# Antibody Fv variants against an LXG domain-containing protein

The target was an LXG domain-containing protein.

Target sequence: MAQRLEQAEQQFLDNYKEFLQTIEEGIGSVAFFYREGFEENGDRLFTQMMEGFDSISTDSMTMLYVFSQKKELDAEMKAFYEKVEEAKRVQELPSIEEKMQRLTSEFMPAFQRWKILVDNVTD

Starting Fv, numbered sequentially along each chain: VH: QVQLVQSGAEVKKPGASVKVSCKAFGYTFTKTYMHWVRQAPGQGLEWVGWINPNSGDTRYAQKFQGRVTMTRDTSISTAYMELSRLRSDDTAVYYCARNNDGHRHMIGSWGQGTMVTVSS VL: DIQMTQSPSSVSASVGDRVTIACQASQYIMIFVNWYQQRPGKAPQLLIYAAWRLASGVPSRFSGSGSGTDFTLTINSLQPEDFATYYCQQLNYDPPTFGGGTKLEIK

Predicted structure:
């Protein structure tokens, strides 16, 4: 049974869920850019998406309160954010094929797992 | 394809009321919020409020509480904004604008605007 | 209410220049900033949503960036049709407040 959140914490959670939905849509756009050979556009978008996570996780006491309610959730958050840090360095990869693999084989599965966990957080 | 068509310009005296309409085309009217935003001549944009056309729920900016009423008629896909006890600083172009389906933070379509002039 | 401080209030630039417009929120708003273009006598048009997503039909010379409290709109290689006023808006909290606007004048 999920612990009830205060109104401000519930507002944060609702906005965070929409942020993750925006990221999910952006993954499709990055994949399109890489598939079509628009490497610079893909790198820029992927990097901007990942930098969004820093601003949210690093400076938000509300994020800590919302996601510390379950011990396993805190560990899952940390594991996912390690994948975010990996993804920030996408432009260092030598080929568009490797960048697509980073997106689809490494980042996307970790993101989908995290999104499912976040979507199951209730008030 | 999405189009928001607003009612025509209005000239009102101080103390009167005005009701602006916004008819929606090309999407499911009840699926997205409708915002109202105004712009005084030569000034910036100012949010007035939103209505959820499905439920009728509203939220208004504090400065308009008690003077603004937002309603809708889902049978004709039309939103309304009524502003009462008009004063000269209510002179502005009033816009309706809607969220895109599935995007609470994307306001992708705007009406053409309705000029409301309040003068004695 | 969240204050959106937009700067500069006006800028004069030439066709082909790069222009950057800034918007700062009075508190943390994640990525939920929209950018609008308003040409004289017209309704605003959405350029950017969620800080960096281009709206449909918007030329690629427009880009957005930022998160948290500091956001920018960049126009690469200005065109004559880019003469307009630009507004940011935060949508993370009600009321979804606007910046004061930036008037871009093309020489």
């Amino acid at each position: 049974m999920a612990q009830r959140l205060e109104q401000a914490e519930q507002q944060f959670l609702d906005n965070y869920k929409e942020f993750l939905q925006t990221i999910e849509e952006g993954i499709g756009s990055v994949a399109f850019f890489y598939r079509e050979g628009f490497e610079e556009n893909g790198d820029r978008l992927f990097t901007q998406m990942m930098e969004g996570f820093d601003s949210i996780s690093t400076d938000s006491m509300t994020m800590l309160y919302v996601f510390s309610q379950k011990k396993e959730l805190d560990a899952e958050m940390k594991a996912f954010y390690e994948k975010v840090e990996e993804a920030k360095r996408v432009q260092e990869l030598p080929s568009i094929e490797e960048k697509m693999q980073r997106l689809t084989s490494e980042f996307m599965p970790a993101f989908q797992r995290w999104k499912i966990l976040v979507d199951n957080v209730t008030d | 394809q999405v189009q928001l068509v607003q009612s025509g310009a209005e000239v009102k005296k101080p103390g009167a009321s005005v009701k602006v309409s916004c008819k929606a085309f090309g999407y499911t009217f009840t699926k997205t919020y409708m915002h109202w935003v105004r712009q005084a001549p030569g000034q910036g944009l100012e949010w007035v409020g939103w209505i959820n056309p499905n439920s009728g729920d509203t939220r208004y900016a504090q400065k308009f509480q008690g003077r603004v009423t937002m309603t809708r008629d889902t049978s004709i896909s039309t939103a309304y904004m009524e502003l009462s006890r008009l004063r000269s600083d209510d002179t502005a172009v009033y816009y309706c604008a809607r969220n895109n389906d599935g995007h609470r933070h994307m306001i992708g379509s705007w009406g053409q605007g309705t000029m409301v002039t309040v003068s004695s | 209410d969240i204050q959106m401080t937009q700067s500069p209030s006006s800028v004069s630039a030439s066709v082909g220049d790069r222009v950057t417009i800034a918007c700062q929120a009075s508190q943390y708003i994640m990525i939920f900033v929209n950018w609008y273009q308003q040409r004289p006598g017209k309704a605003p048009q959405l350029l950017i949503y969620a800080a960096w997503r281009l709206a449909s039909g918007v030329p690629s010379r427009f880009s957005g960036s930022g998160s948290g409290t500091d956001f920018t709109l960049t126009i690469n290689s200005l065109q004559p049709e880019d003469f307009a006023t630009y507004y940011c808006q935060q949508l993370n909290y009600d009321p979804p407040t606007f910046g004061g606007g930036t008037k871009l004048e093309i020489k």

All structures and binding changes described here were predicted by computation, not observed in experiments.

## 1. Light-chain R53T

In the light-chain R53T variant, predicted recognition of the target was far poorer than in the parent, the best design so far. The CDR-L2 arginine had formed a salt bridge with target E25. Threonine is short and uncharged, which may explain the loss, although the variant could not be placed reliably on the target.

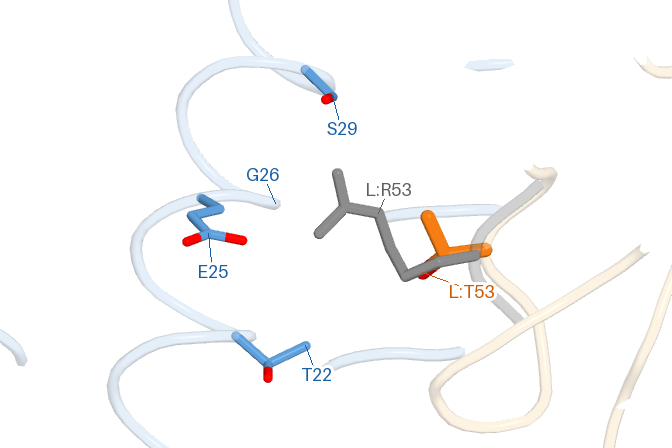
Light-chain R53T is laid onto the parent's pose, with the old side chain gray, the new one orange, and target T22, E25, G26 and S29 blue. The close-ups each come from a single predicted structure, whose polar contacts are dashed; the description keeps to bonds found in a majority of the models.

## 2. Heavy-chain H105T

The complex bearing heavy-chain H105T was predicted to be looser than the parent's. In CDR-H3, the histidine had rested against target N15 and E18 and hydrogen-bonded to both. The variant gave no dependable structure, but threonine probably could not replace a ring that supplied both surface and polar groups.

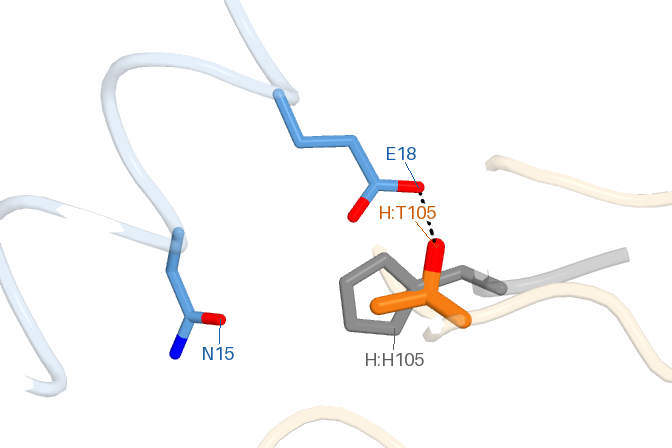
Heavy-chain H105T is shown with target N15 and E18.

## 3. Heavy-chain H103R

Against the target, heavy-chain H103R made for a better predicted binder, which became the parent. This CDR-H3 histidine had only grazed target E18 and E25. Arginine formed salt bridges with both and a hydrogen bond to target T22. Its length and positive charge appeared well suited to this acidic helix face.

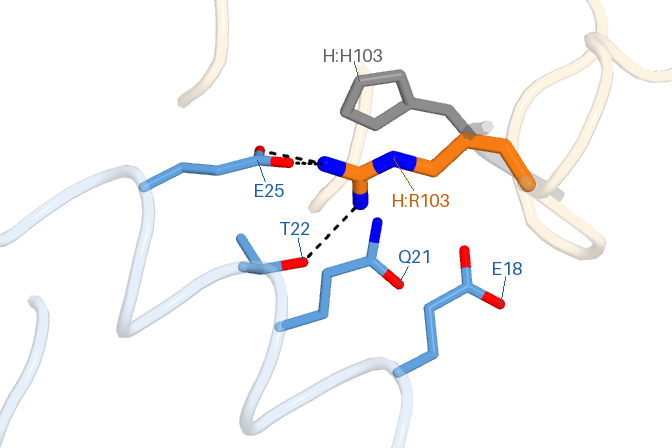
Heavy-chain H103R is shown with target E18, Q21, T22 and E25.

## 4. Light-chain N92F

For light-chain N92F, the computed verdict was an impaired binder. The CDR-L3 asparagine had made side-chain and backbone hydrogen bonds with target N15. Phenylalanine lay against that residue instead, and light-chain M30 lost its own contact with it. In this parent, the new packing apparently did not repay those losses.

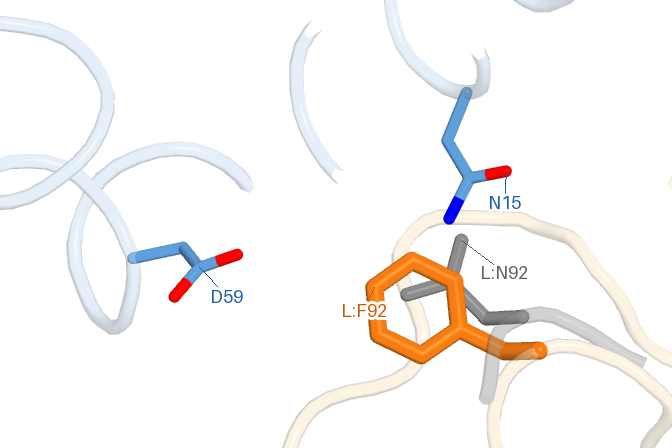
Light-chain N92F is shown with target N15 and D59.

## 5. Heavy-chain R59N

In the heavy-chain R59N variant, the modelled interaction with the target was roughly preserved, and the parent was kept. Neither residue made a consistent target contact from this CDR-H2 position, which probably explains why removing the charge mattered little.

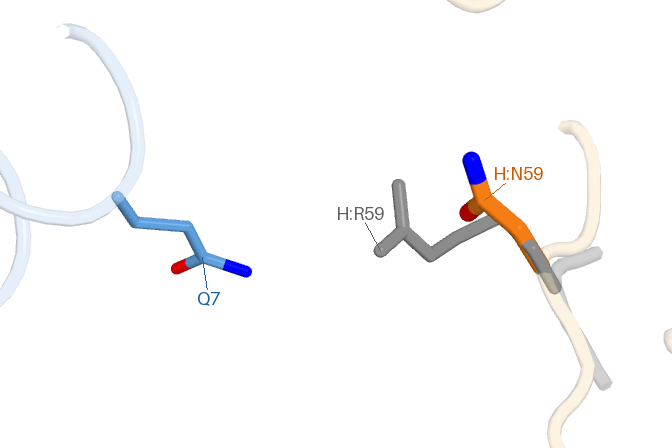
Heavy-chain R59N is shown with target Q7.

## 6. Light-chain R53M

With light-chain R53M, predicted recognition improved over the parent, and the mutation was carried forward. Methionine gave up the salt bridge to target E25 but lay along target T22, E25 and G26. Glycine leaves an open patch on a helix, which a long, flexible nonpolar side chain may cover well.

Elsewhere, light-chain W52 gained contact with target G52, and light-chain G66 gained a backbone hydrogen bond to target Q48. Heavy-chain H105 lost its packing against target N15 and a hydrogen bond to target E18, while light-chain M30 lost touch with target F12.

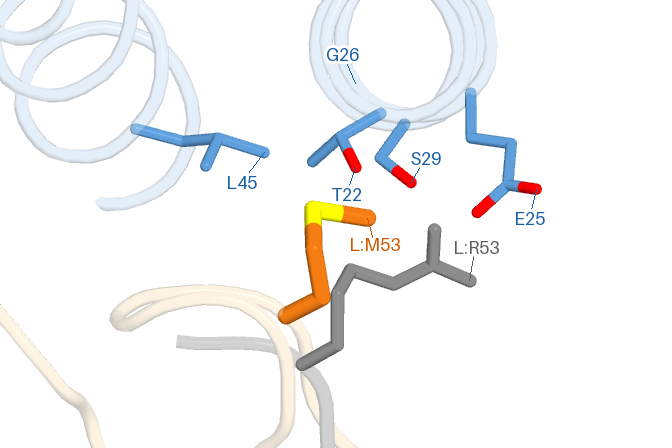
Light-chain R53M is shown with target T22, E25, G26, S29 and L45.

## 7. Light-chain N92F

The complex bearing light-chain N92F, now alongside light-chain M53, was predicted to be tighter, and this variant became the parent. The ring again replaced hydrogen bonding to target N15 with packing. Heavy-chain R103 gained packing against target T22, while light-chain F32 lost contact with target N15.

The same mutation had been unfavorable in trial 4. Here the asparagine had no backbone hydrogen bond to give up, and light-chain M30 kept its contacts, so the exchange may have cost less.

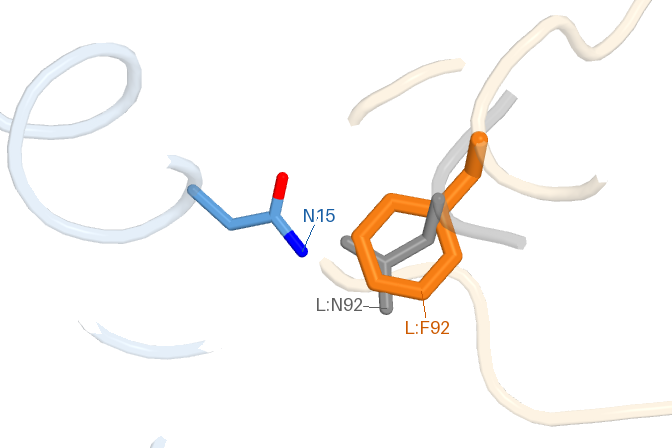
Light-chain N92F is shown with target N15.

## 8. Light-chain M53S

Light-chain M53S made for a far worse predicted binder. Where methionine had covered target T22, E25 and G26, serine only brushed T22. Light-chain W52 also gained contact with target T22 and lost it with target G52. Together with the threonine result, this suggested that the position needed reach more than charge.

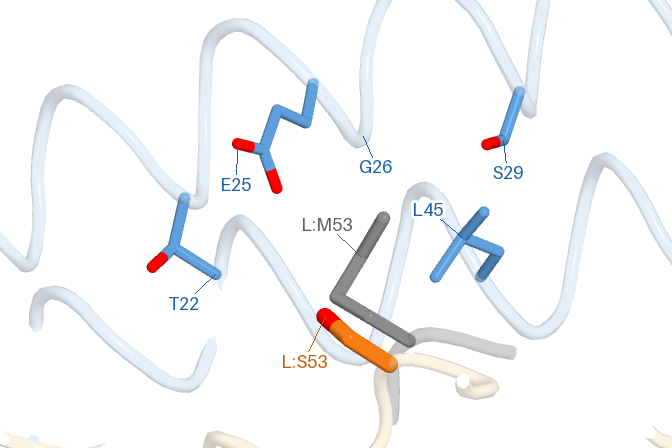
Light-chain M53S is shown with target T22, E25, G26, S29 and L45.

## 9. Light-chain Y49N

The computed verdict on light-chain Y49N was a severely impaired binder. This framework tyrosine had hydrogen-bonded to target E25, whereas asparagine made only glancing contact with target T22. The salt bridge between heavy-chain R104 and target D14 also disappeared. Asparagine can form hydrogen bonds, but was probably too short to reach the tyrosine's partner.

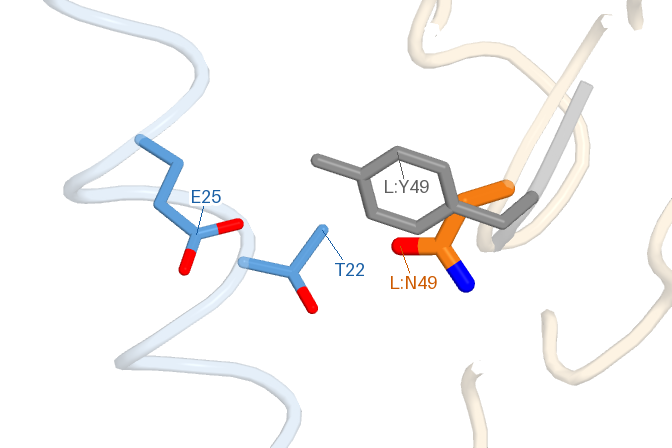
Light-chain Y49N is shown with target T22 and E25.

## 10. Heavy-chain G102Y

In the heavy-chain G102Y variant, the modelled interaction was weakened. The CDR-H3 glycine had lightly touched target Q21. Tyrosine found no lasting partner, and heavy-chain R104 lost its backbone hydrogen bond to target E18. Glycine may have allowed a loop shape that the bulkier residue disturbed.

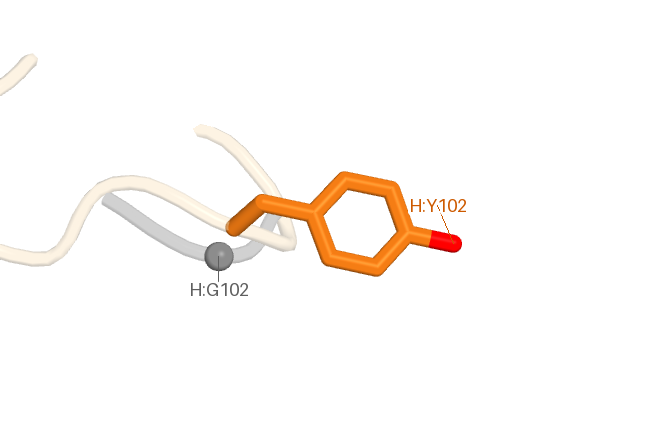
Heavy-chain G102Y is shown with no target residue near enough to draw.

## 11. Heavy-chain R103A

In the heavy-chain R103A variant, predicted recognition was far poorer than in the parent. Arginine had packed against target E18, Q21 and T22, besides forming its salt bridges and hydrogen bond. The variant's placement was uncertain, but a methyl group could hardly have supplied that network.

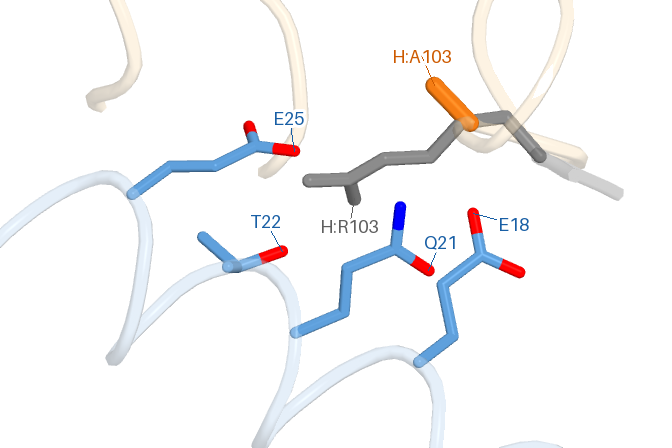
Heavy-chain R103A is laid onto the parent's pose beside target E18, Q21, T22 and E25.

## 12. Heavy-chain R104F

The complex bearing heavy-chain R104F was expected to be much looser than the parent's. This CDR-H3 arginine had made a salt bridge with target D14 and a backbone hydrogen bond to target E18. No trustworthy binding geometry emerged for phenylalanine, whose uncharged ring was presumably a poor match for these acidic residues.

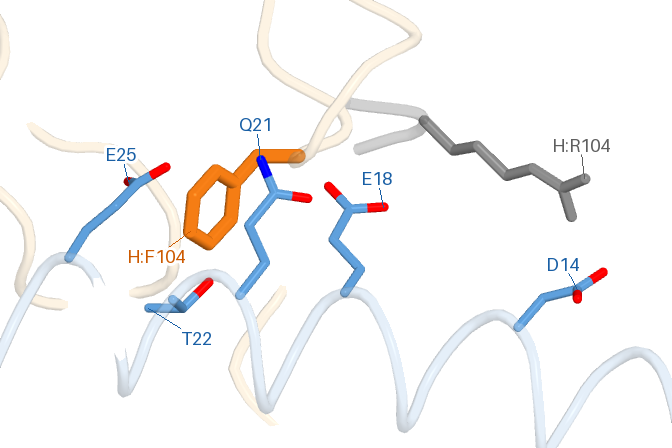
Heavy-chain R104F is laid onto the parent's pose beside target D14, E18, Q21, T22 and E25.

## 13. Light-chain F92S

Light-chain F92S made for a worse predicted binder. Serine traded the ring's packing against target N15 for a backbone hydrogen bond to it. Light-chain Y28 gained contact with target T58, but heavy-chain R103 and light-chain I31 lost packing against target T22, as did light-chain M30 against target F19. In this parent, the ring may have helped seat the neighboring loops.

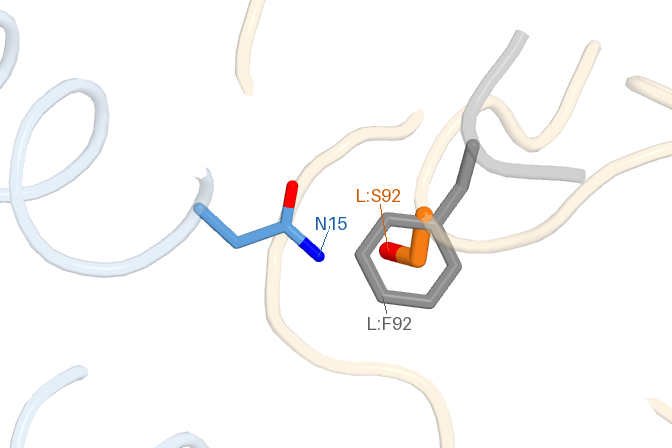
Light-chain F92S is shown with target N15.

## 14. Heavy-chain R103T

For heavy-chain R103T, the predicted verdict was a greatly impaired binder. Its contacts could not be assigned with confidence. Threonine offers a hydroxyl, but lacks the length and charge that had probably let arginine bridge target E18 and E25.

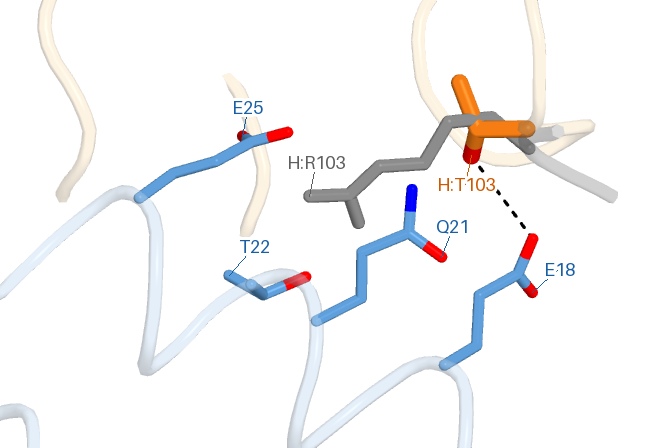
Heavy-chain R103T is shown with target E18, Q21, T22 and E25.

## 15. Heavy-chain R103D

In the heavy-chain R103D variant, the computed interaction was sharply weakened. No reliable complex was obtained. Aspartate would remove the salt bridges to target E18 and E25 and put a negative charge near both, plausibly adding repulsion.

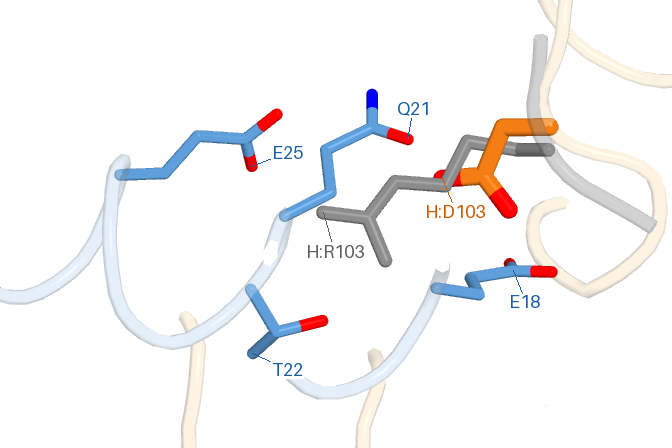
Heavy-chain R103D is laid onto the parent's pose beside target E18, Q21, T22 and E25.

## 16. Heavy-chain R103Y

With heavy-chain R103Y, predicted recognition fell far below the parent's. The binding mode remained unresolved. Tyrosine is large but cannot replace arginine's salt bridges to target E18 and E25, so bulk alone seemed insufficient.

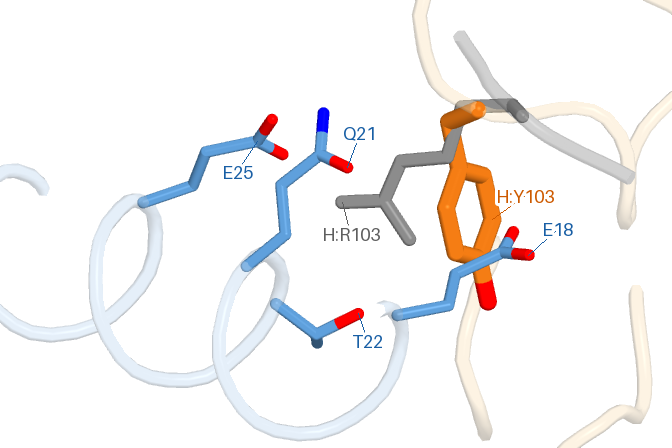
Heavy-chain R103Y is laid onto the parent's pose beside target E18, Q21, T22 and E25.

## 17. Light-chain Y49I

The complex bearing light-chain Y49I was predicted to be far looser than the parent's. Isoleucine has no hydroxyl to keep the hydrogen bond to target E25, and the variant had no well-defined placement. Taken with the asparagine result, this suggested a need for both length and a polar tip.

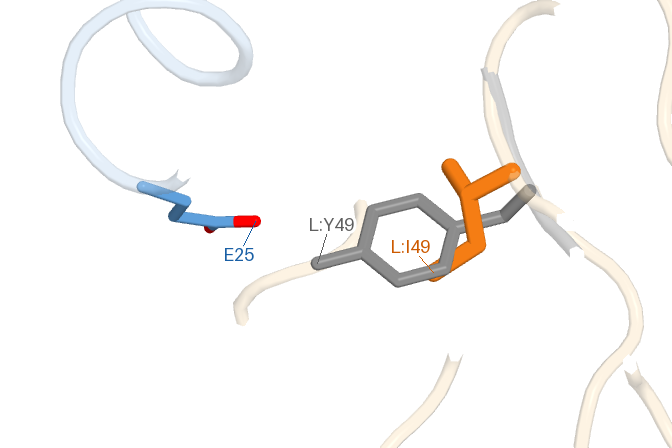
Light-chain Y49I is laid onto the parent's pose beside target E25.

## Final design

The best design came from trial 7 and carried heavy-chain H103R with light-chain R53M and N92F. It was predicted to bind far better than the starting Fv, and its interface was modelled with confidence.

Final sequence: VH: QVQLVQSGAEVKKPGASVKVSCKAFGYTFTKTYMHWVRQAPGQGLEWVGWINPNSGDTRYAQKFQGRVTMTRDTSISTAYMELSRLRSDDTAVYYCARNNDGRRHMIGSWGQGTMVTVSS VL: DIQMTQSPSSVSASVGDRVTIACQASQYIMIFVNWYQQRPGKAPQLLIYAAWMLASGVPSRFSGSGSGTDFTLTINSLQPEDFATYYCQQLFYDPPTFGGGTKLEIK

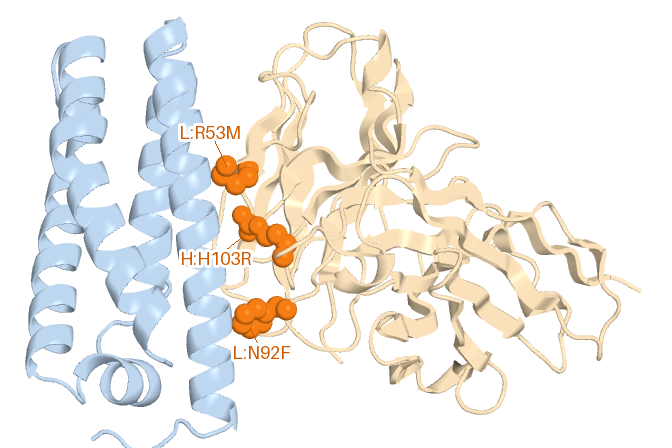
The whole final complex is shown with the target pale blue, the binder pale orange, and the side chains that differ from the start as orange spheres.

## What this target wants from a binder

The predictions favored long, positive side chains against the acidic helix face formed by target D14, E18 and E25. Heavy-chain R103 and R104 filled this role, supported by heavy-chain H105 at target N15 and E18 and by light-chain Y49 at target E25. Glycine was preferred to tyrosine at heavy-chain 102.

From the light chain, they mostly favored packing. Position 53 did best with a long side chain, methionine ahead of arginine, and phenylalanine was preferred at position 92 only once that methionine was present. Light-chain M30, I31 and F32 gathered around target F19, and light-chain W52 lay against target I23, L45, Q48, M49 and G52, although no trial tested these positions.

The predictions argued against replacing heavy-chain R103 or R104 with neutral residues, putting an acid at heavy-chain 103, or shortening the side chains at heavy-chain 105 and light-chain 49 and 53.